# Binding the A37–P43 helix and the A73–P77 loop of an ADP-ribose 1''-phosphate phosphatase

The surface this binder covers is a helix with a loop on either side. The target is ADP-ribose 1''-phosphate phosphatase from leotiomyceta, an enzyme that removes the phosphate from ADP-ribose 1''-phosphate; the sequence here may be one domain of it. The target's helical residues I34, A37, T40, A41, P43 and N44 offer a mostly small, greasy face. Around them lie loop residues N10, F12 and G33, the stretch A73 to P77, and R167 and Q168 near the C-terminus.

Target sequence: MLALAKHRGNIFAAPDHTVLIHACNTQGKWGAGIAAAFKTAYPNAFAAYRTHCLSGTGPVQTGTCLLIEPCEAGTAPKHWIACLFTSARYGRGRDAPGEILENTRLAVEDLLERLKGAEESGRSVGSLRMCMINSGKFGVPWARTETVLREVEVKEGYRGAVEIWDRQA

The binder is a 63-residue minibinder.

Starting design: SQEEEDERATRGMSLEELPEAVERLHEALMALIARNGGRNTAALEARRGRYIRRFLELWDEEQ

Predicted structure:
């Protein structure tokens, strides 16, 4: 079972190689809420996310994760950006809450697989930080997402702990 | 210095203004890389980093 630890503070103020995890649409847009902060702070990661959404061989599937290796230029923080595709769209066109929740479970399982692969390839992978996903433009109360996250099965040898970072409550 | 000028400029900028400034610096950096094969980018990278850092400080204080 996935272990969750609550933290209060700025998710972006993290050591190098920390994995910053957020929920994403499949439309290639980080336009509002914390997604806009991710775009501003990690523009090269945003470009990779957008290319993934718009230039692939087929539609990006919900219930998957795009794991982006640290790619910002120069002295920028070396953070992994993990995009959980929990809904195809947001706002009025968003997927139903039950679909978003099932996609969350599947996308986190995919993330754990990708992190295992990154570690086996010799990459430096730090702690996992997740914002309070799905509660903004996707419209799912955090408590429901938290329940689903705690039910994620963790394979032996895989990452099994995620820090949940909440701005000041 | 450029660092001092950026400190003064960003101190007066809002959460709405900083993303536009970061985007301009990012576009300039990408254009420089495309034009010069990545040479002489350190100063522009440092500027973009200072603007991003200021944005994240304000985000932490206001969001």
């Amino acid at each position: 079972m996935l272990a969750l630890a609550k933290h209060r503070g700025n998710i972006f103020a993290a050591p190098d190689h920390t994995v910053l995890i957020h929920a994403c649409n499949t439309q290639g847009k980080w336009g509002a809420g914390i997604a806009a902060a991710f775009k501003t702070a990690y523009p090269n990661a945003f470009a990779a996310y957008r290319t993934h959404c718009l230039s692939g061989t087929g539609p990006v599937q919900t219930g998957t994760c795009l794991l982006i290796e640290p790619c910002e230029a120069g002295t920028a923080p070396k953070h992994w950006i993990a995009c959980l595709f929990t809904s195809a769209r947001y706002g009025r066109g968003r997927d139903a809450p039950g679909e978003i929740l099932e996609n969350t479970r599947l996308a986190v399982e995919d993330l754990l697989e990708r992190l295992k692969g990154a570690e086996e390839s010799g990459r430096s992978v730090g702690s996992l930080r997740m914002c309070m996903i799905n509660s903004g433009k996707f419209g799912v109360p955090w408590a429901r997402t938290e329940t689903v996250l705690r039910e994620v099965e963790v394979k032996e040898g895989y990452r099994g702990a995620v820090e949940i970072w909440d701005r000041q409550a | 210095s450029q660092e001092e000028e950026d400190e003064r400029a960003t101190r007066g900028m809002s959460l709405e203004e900083l993303p536009e400034a970061v985007e301009r610096l990012h576009e300039a950096l990408m254009a420089l890389i495309a034009r010069n094969g990545g040479r002489n980018t350190a100063a522009l990278e440092a500027r973009r980093g200072r603007y991003i850092r200021r944005f994240l400080e304000l985000w932490d204080e206001e969001q």

No binding was measured for anything below: the structures and the outcomes are all computed.

In the starting model, binder helix 2 sets P19 and V22 against the target's T40, and H26 against P43. Binder helix 3 does most of the work. E45 lies by A73 and G74, I52 by A41, F55 by A37 and T40, and L56 by F12 and A41. W59 reaches F12, I34, A37 and R167, D60 meets N10, and the tail residue Q63 touches R167.

## The rim: T40 and the A76 loop

The first mutant carries two edits, P19A and G49Q. It ranks far better than the starting design and becomes the current lead. On helix 2, the binder's P19 rests against the target's T40, while A19 only grazes it. On helix 3, G49 has no steady partner, but Q49 reaches the target's A76. D60 of the binder also gains a salt bridge with R167, while W59 lets go of that arginine. A likely reason is that glutamine supplies a side chain where glycine has none, though the two edits aren't separated.

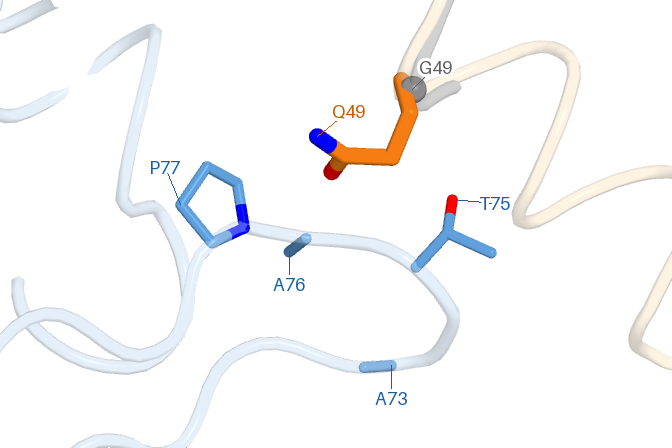
G49Q on the binder, with the old side chain in gray, the new one in orange and target residues A73, T75, A76 and P77 in blue. Each close-up shows one of several predicted models, with close polar atoms joined by dashes; a bond that most other predictions lack is treated as absent in the text.

## The tail and the middle of helix 3

Next comes Q63Y, at the binder's last residue. Predicted affinity is far lower, so the lead stands. Q63 rests against the target's R167; Y63 does too, and adds a hydrogen bond from its own backbone to R167. W59 gains a backbone hydrogen bond to the same residue, while D60 no longer lies against it. The contact list looks no poorer overall, so it doesn't explain a drop this large.

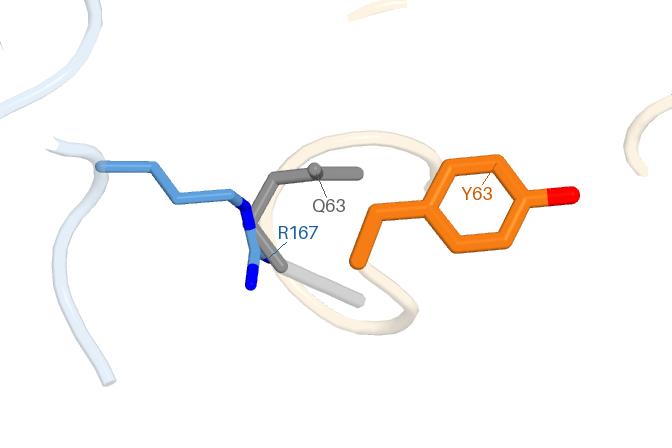
Q63Y at the binder's tail, beside the target's R167.

The L56Y mutant falls far behind in the prediction and is dropped. In the lead, L56 on helix 3 nestles against the target's F12 and A41, both nonpolar. With Y56 the model settles on no reliable placement, so there are no new contacts to read. Tyrosine is bulkier and carries a polar hydroxyl, which probably suits this greasy spot less well.

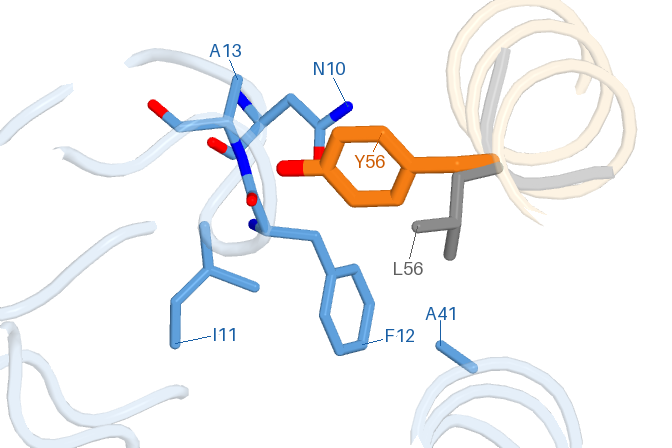
L56Y, laid onto the earlier design's pose, with target residues N10, I11, F12, A13 and A41.

F55S, one helical turn before W59, is another edit made alone. The modelled interface deteriorates badly, and the lead is unchanged. F55 covers the target's A37 and T40; with S55 the placement is no longer trustworthy. Serine is small and polar, so the likely loss is the broad nonpolar surface that phenylalanine lays over the target helix.

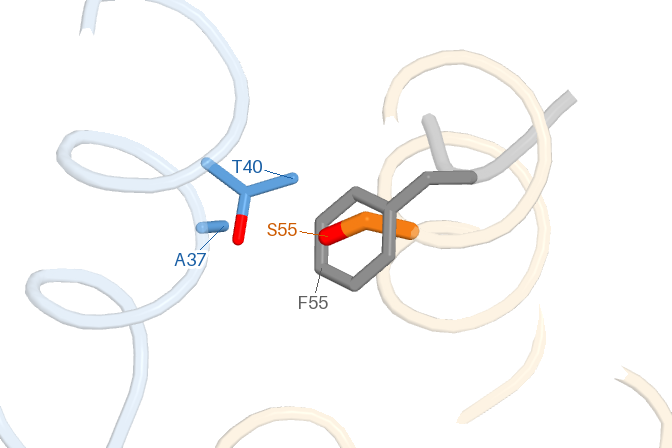
F55S on helix 3, facing the target's A37 and T40.

## Back to the A76 loop, then across to A41

The R48K, Q49M mutant returns to the first rim. It comes out ahead in the prediction and is the new lead. R48 grazes the target's P43, E72 and A73; K48 grazes P43 and E72 and keeps the positive charge. Q49 and M49 both rest against A76. Methionine is less polar than glutamine, which may suit an alanine neighbor better, but the pair was only tested together.

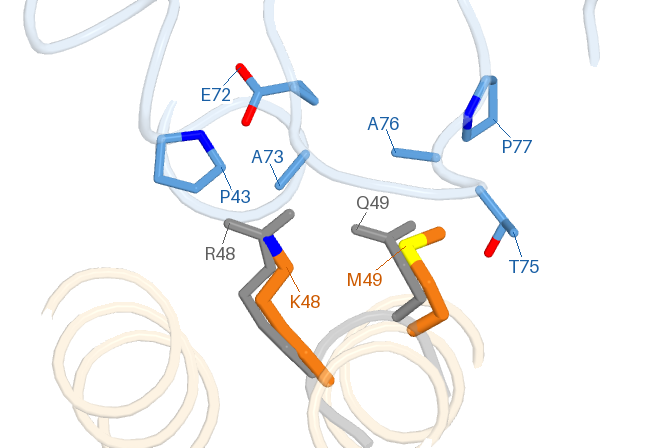
Q49M and R48K, near target residues P43, E72, A73, T75, A76 and P77.

I52L and F55Y are then made together on helix 3. This mutant ranks far worse, and the lead stays. I52 touches the target's A41, while L52 touches T40 as well; Y55 keeps F55's contacts with A37 and T40. Elsewhere, E45 gains hydrogen bonds to T75 and to its backbone, and W59 regains R167. Against that, L56 loses A41, and D60 loses both its packing and its salt bridge with R167. The lost contacts may outweigh the gained ones, but neither edit can be singled out.

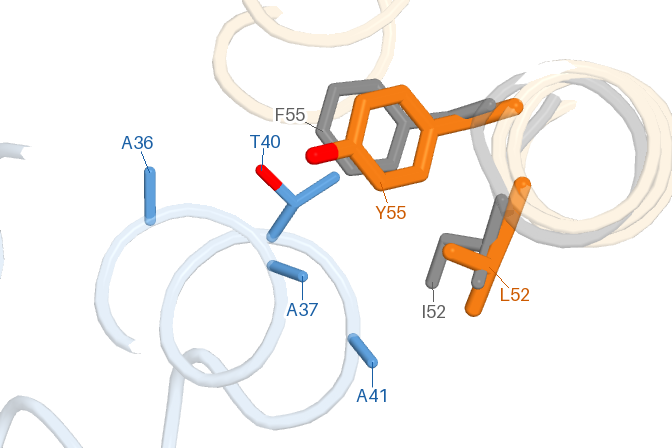
F55Y and I52L, against the target helix at A36, A37, T40 and A41.

## H26 and the P43–N44 corner

H26L changes the binder's helix 2 alone. Predicted affinity is far lower, and the edit isn't kept. In the lead, H26 lies on the target's P43 and hydrogen-bonds to N44. L26 gives no dependable placement. Leucine's side chain can't hydrogen-bond, so the lost link to N44 is a plausible part of the cost.

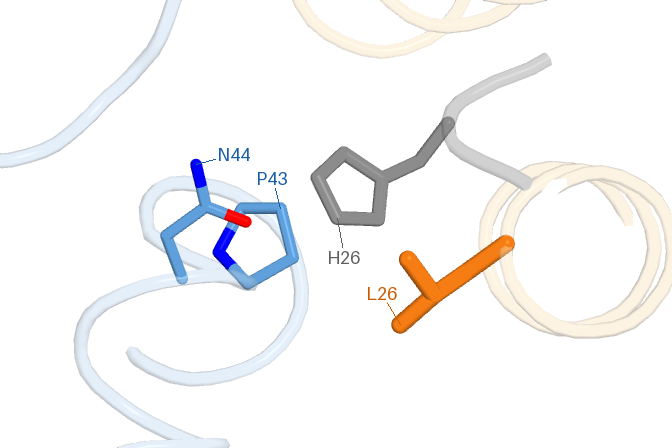
H26L on helix 2, beside the target's P43 and N44.

The same position changes again in H26E, K48A. This mutant also ranks far behind, leaving the lead as it was. H26 has the P43 and N44 contacts just described, and K48 only brushes P43 and E72. Neither E26 nor A48 is placed with any confidence. Glutamate can hydrogen-bond, but it brings a negative charge and no aromatic ring, which may be a poor trade here; A48 also removes a positive charge, so the blame can't be divided.

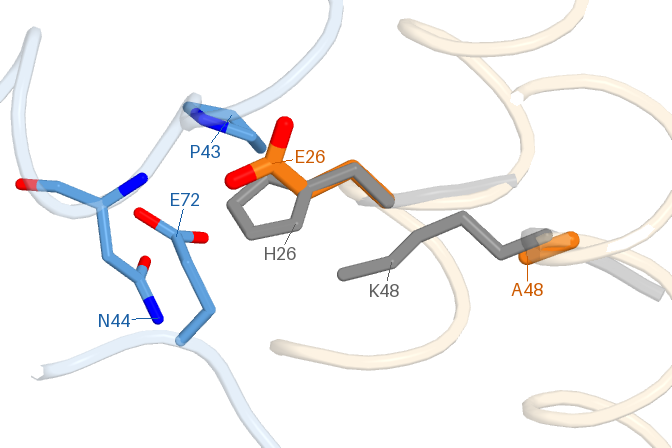
H26E and K48A, laid onto the earlier design's pose, with target residues P43, N44 and E72.

H26N comes together with F55E in the next mutant. The modelled interface is much worse, and the lead holds. Both old side chains have firm contacts, H26 with P43 and N44 of the target and F55 with A37 and T40. Neither replacement has a reliable position. A charged glutamate over A37 is an unlikely fit, and that could be enough on its own, so this mutant says little about asparagine at 26.

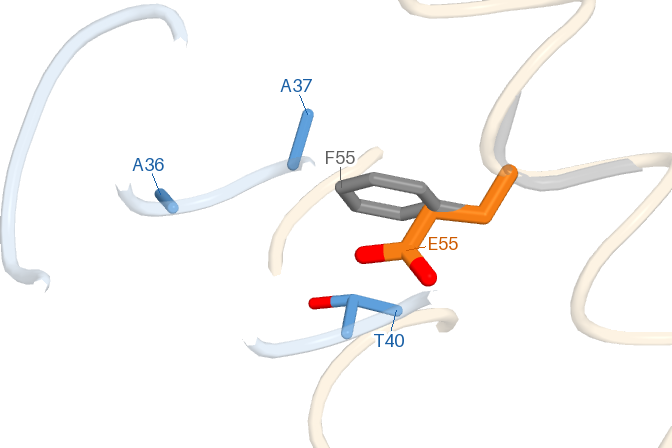
F55E, laid onto the earlier design's pose, over the target's A36, A37 and T40.

## The acidic residue at G74–T75

L29M and E45N both sit near the A73–T75 loop. Together they rank far worse, so neither is carried forward. L29 on helix 2 only skims the target's A73, and E45 on helix 3 skims G74 and T75. The model places neither M29 nor N45 convincingly. Asparagine removes E45's negative charge, which may matter, although L29M clouds the comparison.

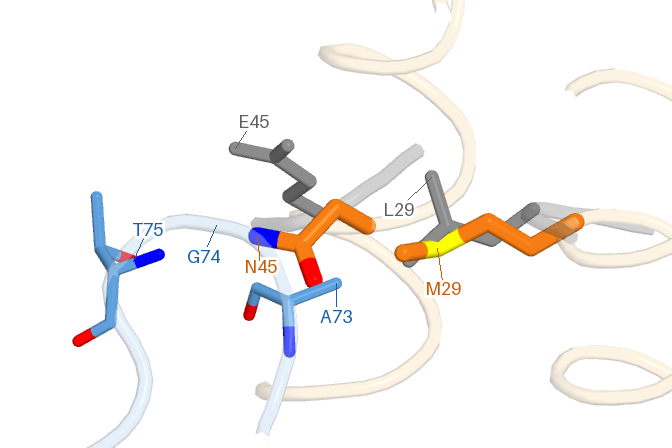
E45N and L29M, near target residues A73, G74 and T75.

F55Y is tried again, now with Q63N. The mutant ranks worse, though not by a wide margin, and the lead remains. Y55 still covers the target's A37 and T40. At the tail, Q63 rests on R167, while N63 gives that up for a backbone hydrogen bond to Q168. The added hydroxyl at 55 may be unwelcome in a nonpolar setting, but the tail edit could equally contribute.

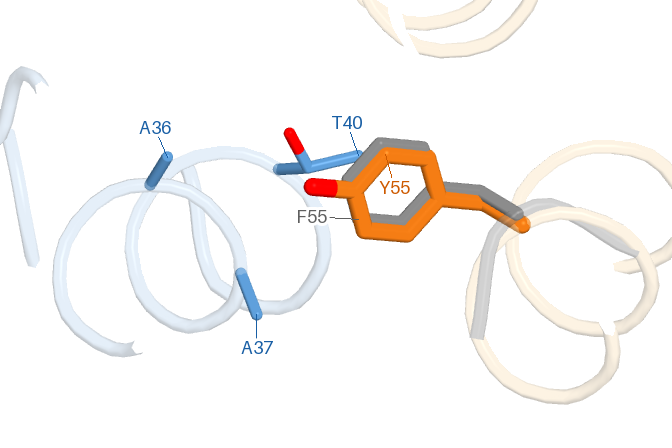
F55Y on helix 3, over the target's A36, A37 and T40.

E45D is a single edit that keeps the charge and shortens the side chain. It comes out ahead in the prediction and becomes the current lead. E45 only skims the target's G74 and T75. D45 rests firmly on G74 and hydrogen-bonds both to T75 and to its backbone. The shorter acid probably fits this tight loop better. Q63 also gains a backbone hydrogen bond to the target's Q168.

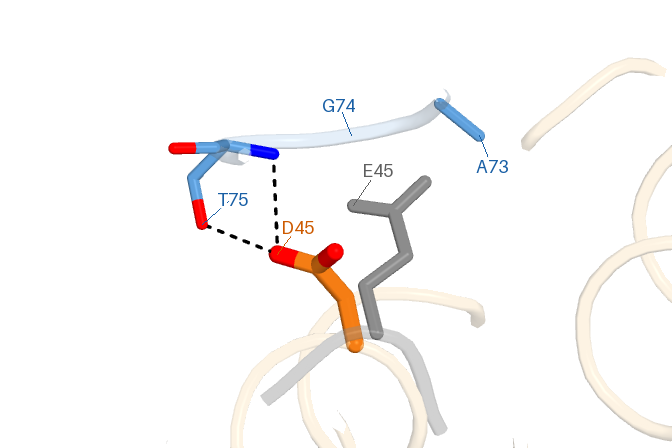
E45D, beside the target's A73, G74 and T75.

The F55W, D60E mutant enlarges two helix 3 side chains. Its predicted affinity is far lower, and the lead stays put. W55 keeps the target's A37 and T40 and adds A36. E60 keeps N10 and adds a hydrogen bond to it, but loses D60's contact with R167. Q63's backbone bond to Q168 goes too. Those losses may contribute; they don't clearly account for so large a fall.

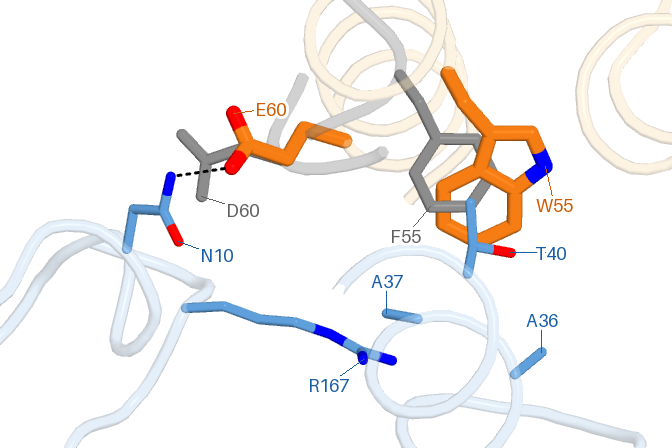
F55W and D60E, with target residues N10, A36, A37, T40 and R167.

## L56, F55 and the tail again

L29M returns, this time with L56F. The mutant ranks worse than the lead and is set aside. M29 now rests on the target's A73, which L29 only grazes, and F56 keeps F12 and A41 while adding A37. D45 gains packing on T75. In exchange, I52 loses A41, D60 loses N10, and Q63 loses its backbone bond to Q168. The larger ring at 56 may disturb its neighbors, though L29M could share responsibility.

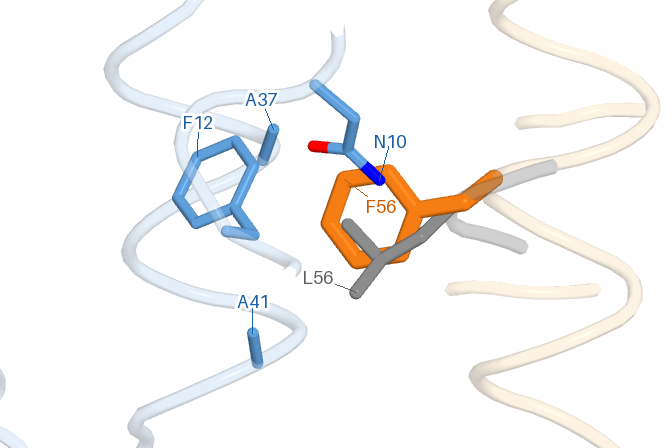
L56F on helix 3, near target residues N10, F12, A37 and A41.

F55L and Q63Y are paired next. They fall far behind in the prediction, and the lead is untouched. F55 lies over the target's A37 and T40, and Q63 has R167 plus the backbone bond to Q168. Neither L55 nor Y63 is placed dependably. Leucine stays nonpolar but lacks the aromatic ring, so greasiness alone may not be enough at 55; Q63Y, however, already ranks far worse by itself.

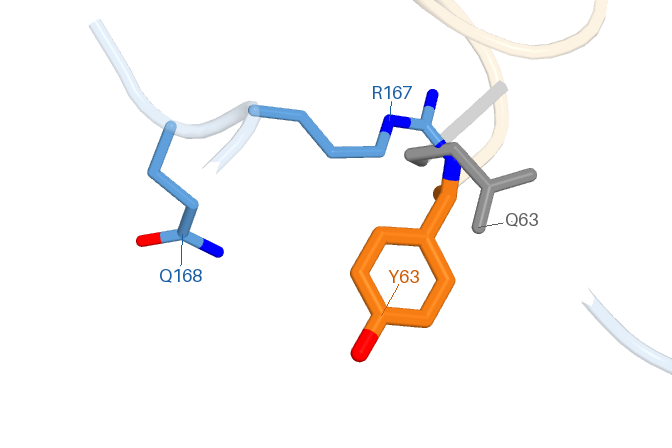
Q63Y at the tail, with the target's R167 and Q168.

## The loop contact and its edges

D45H tests the acidic position alone. The modelled interface deteriorates sharply, and D45 stays. D45 rests on the target's G74 and hydrogen-bonds to T75 and its backbone; H45 has no credible placement. Histidine is bulkier and lacks the negative charge, and either difference could undo the fit.

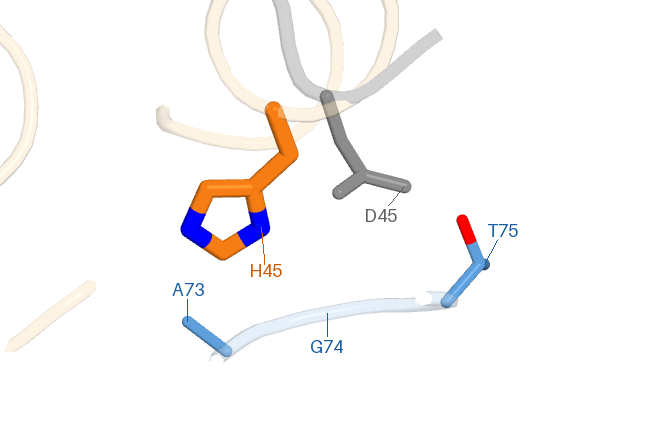
D45H, facing target residues A73, G74 and T75.

L29Q and I33R put polar side chains on helix 2. The mutant ranks about level with the lead, which is therefore kept. L29 and I33 each only graze the target's A73. Q29 grazes A73 and G74, and R33 still grazes A73. With so little contact before or after, a flat result is unsurprising.

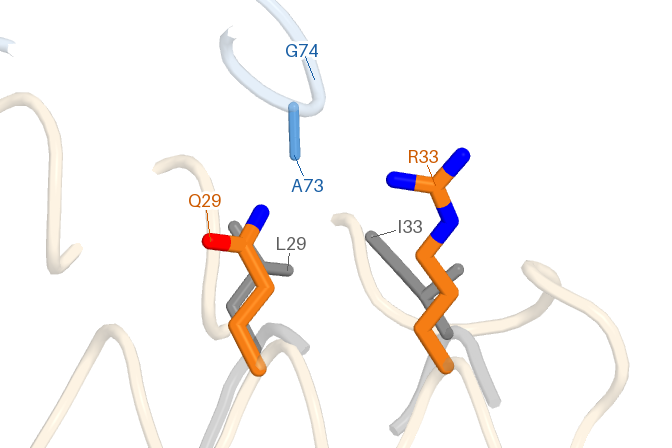
L29Q and I33R on helix 2, near the target's A73 and G74.

L29S comes with K48E. Predicted affinity is far lower, and neither edit is adopted. L29 only grazes the target's A73, and K48 has no steady partner in the lead. S29 and E48 both lack a reliable placement. The old contacts are too slight to explain the size of this loss; the reversed charge at 48 is one possible factor.

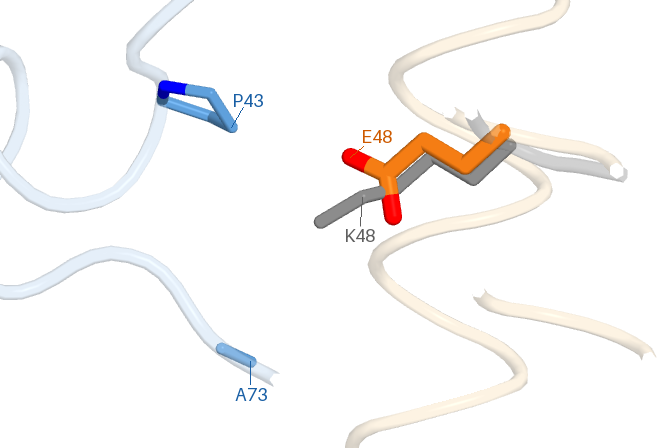
K48E, laid onto the earlier design's pose, near target residues P43 and A73.

## What this surface wants from a binder

The best design overall is the E45D mutant, which also carries P19A, R48K and methionine at 49. It ranks far better than the starting design, with a confidently predicted interface.

Final design: SQEEEDERATRGMSLEELAEAVERLHEALMALIARNGGRNTAALDARKMRYIRRFLELWDEEQ

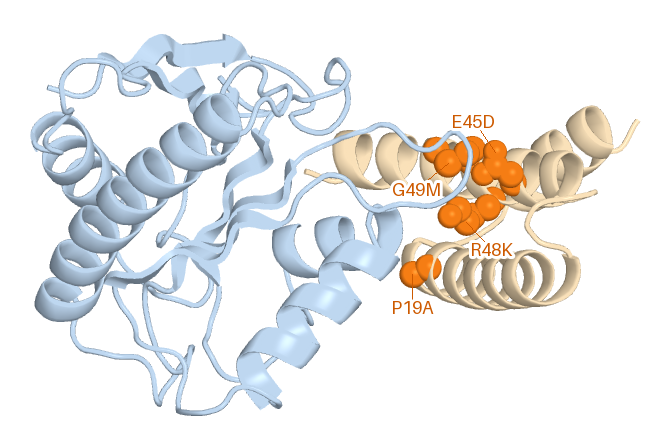
The whole complex, target in pale blue and binder in pale orange, with side chains that differ from the start as orange spheres.

The predictions favor a nonpolar strip down binder helix 3. Position 55 wants phenylalanine over the target's A37 and T40: serine alone is far worse, and tyrosine, tryptophan, leucine and glutamate all appear in losing mutants, though always with a second edit. Position 56 wants leucine against F12 and A41; tyrosine alone fails badly in the prediction, and phenylalanine loses in company. I52 and W59 complete the strip, but I52 is tested only alongside F55Y, and W59 not at all.

Position 45 wants a short acid for G74 and T75. Aspartate beats glutamate there, and histidine is far worse, both as single edits. Position 26 favors histidine, for P43 and N44; leucine alone is far worse, and glutamate and asparagine fare no better in combination.

At the tail, keep glutamine at 63 and avoid tyrosine. Aspartate at 60 is a sensible default near N10 and R167, although its one replacement came with F55W. At the rim, methionine at 49 and lysine at 48 belong to a winning pair, so their separate value is unknown. Positions 29 and 33 accept glutamine and arginine together without a clear change, which makes them reasonable places to adjust polarity. That tolerance shouldn't be assumed for other residues there.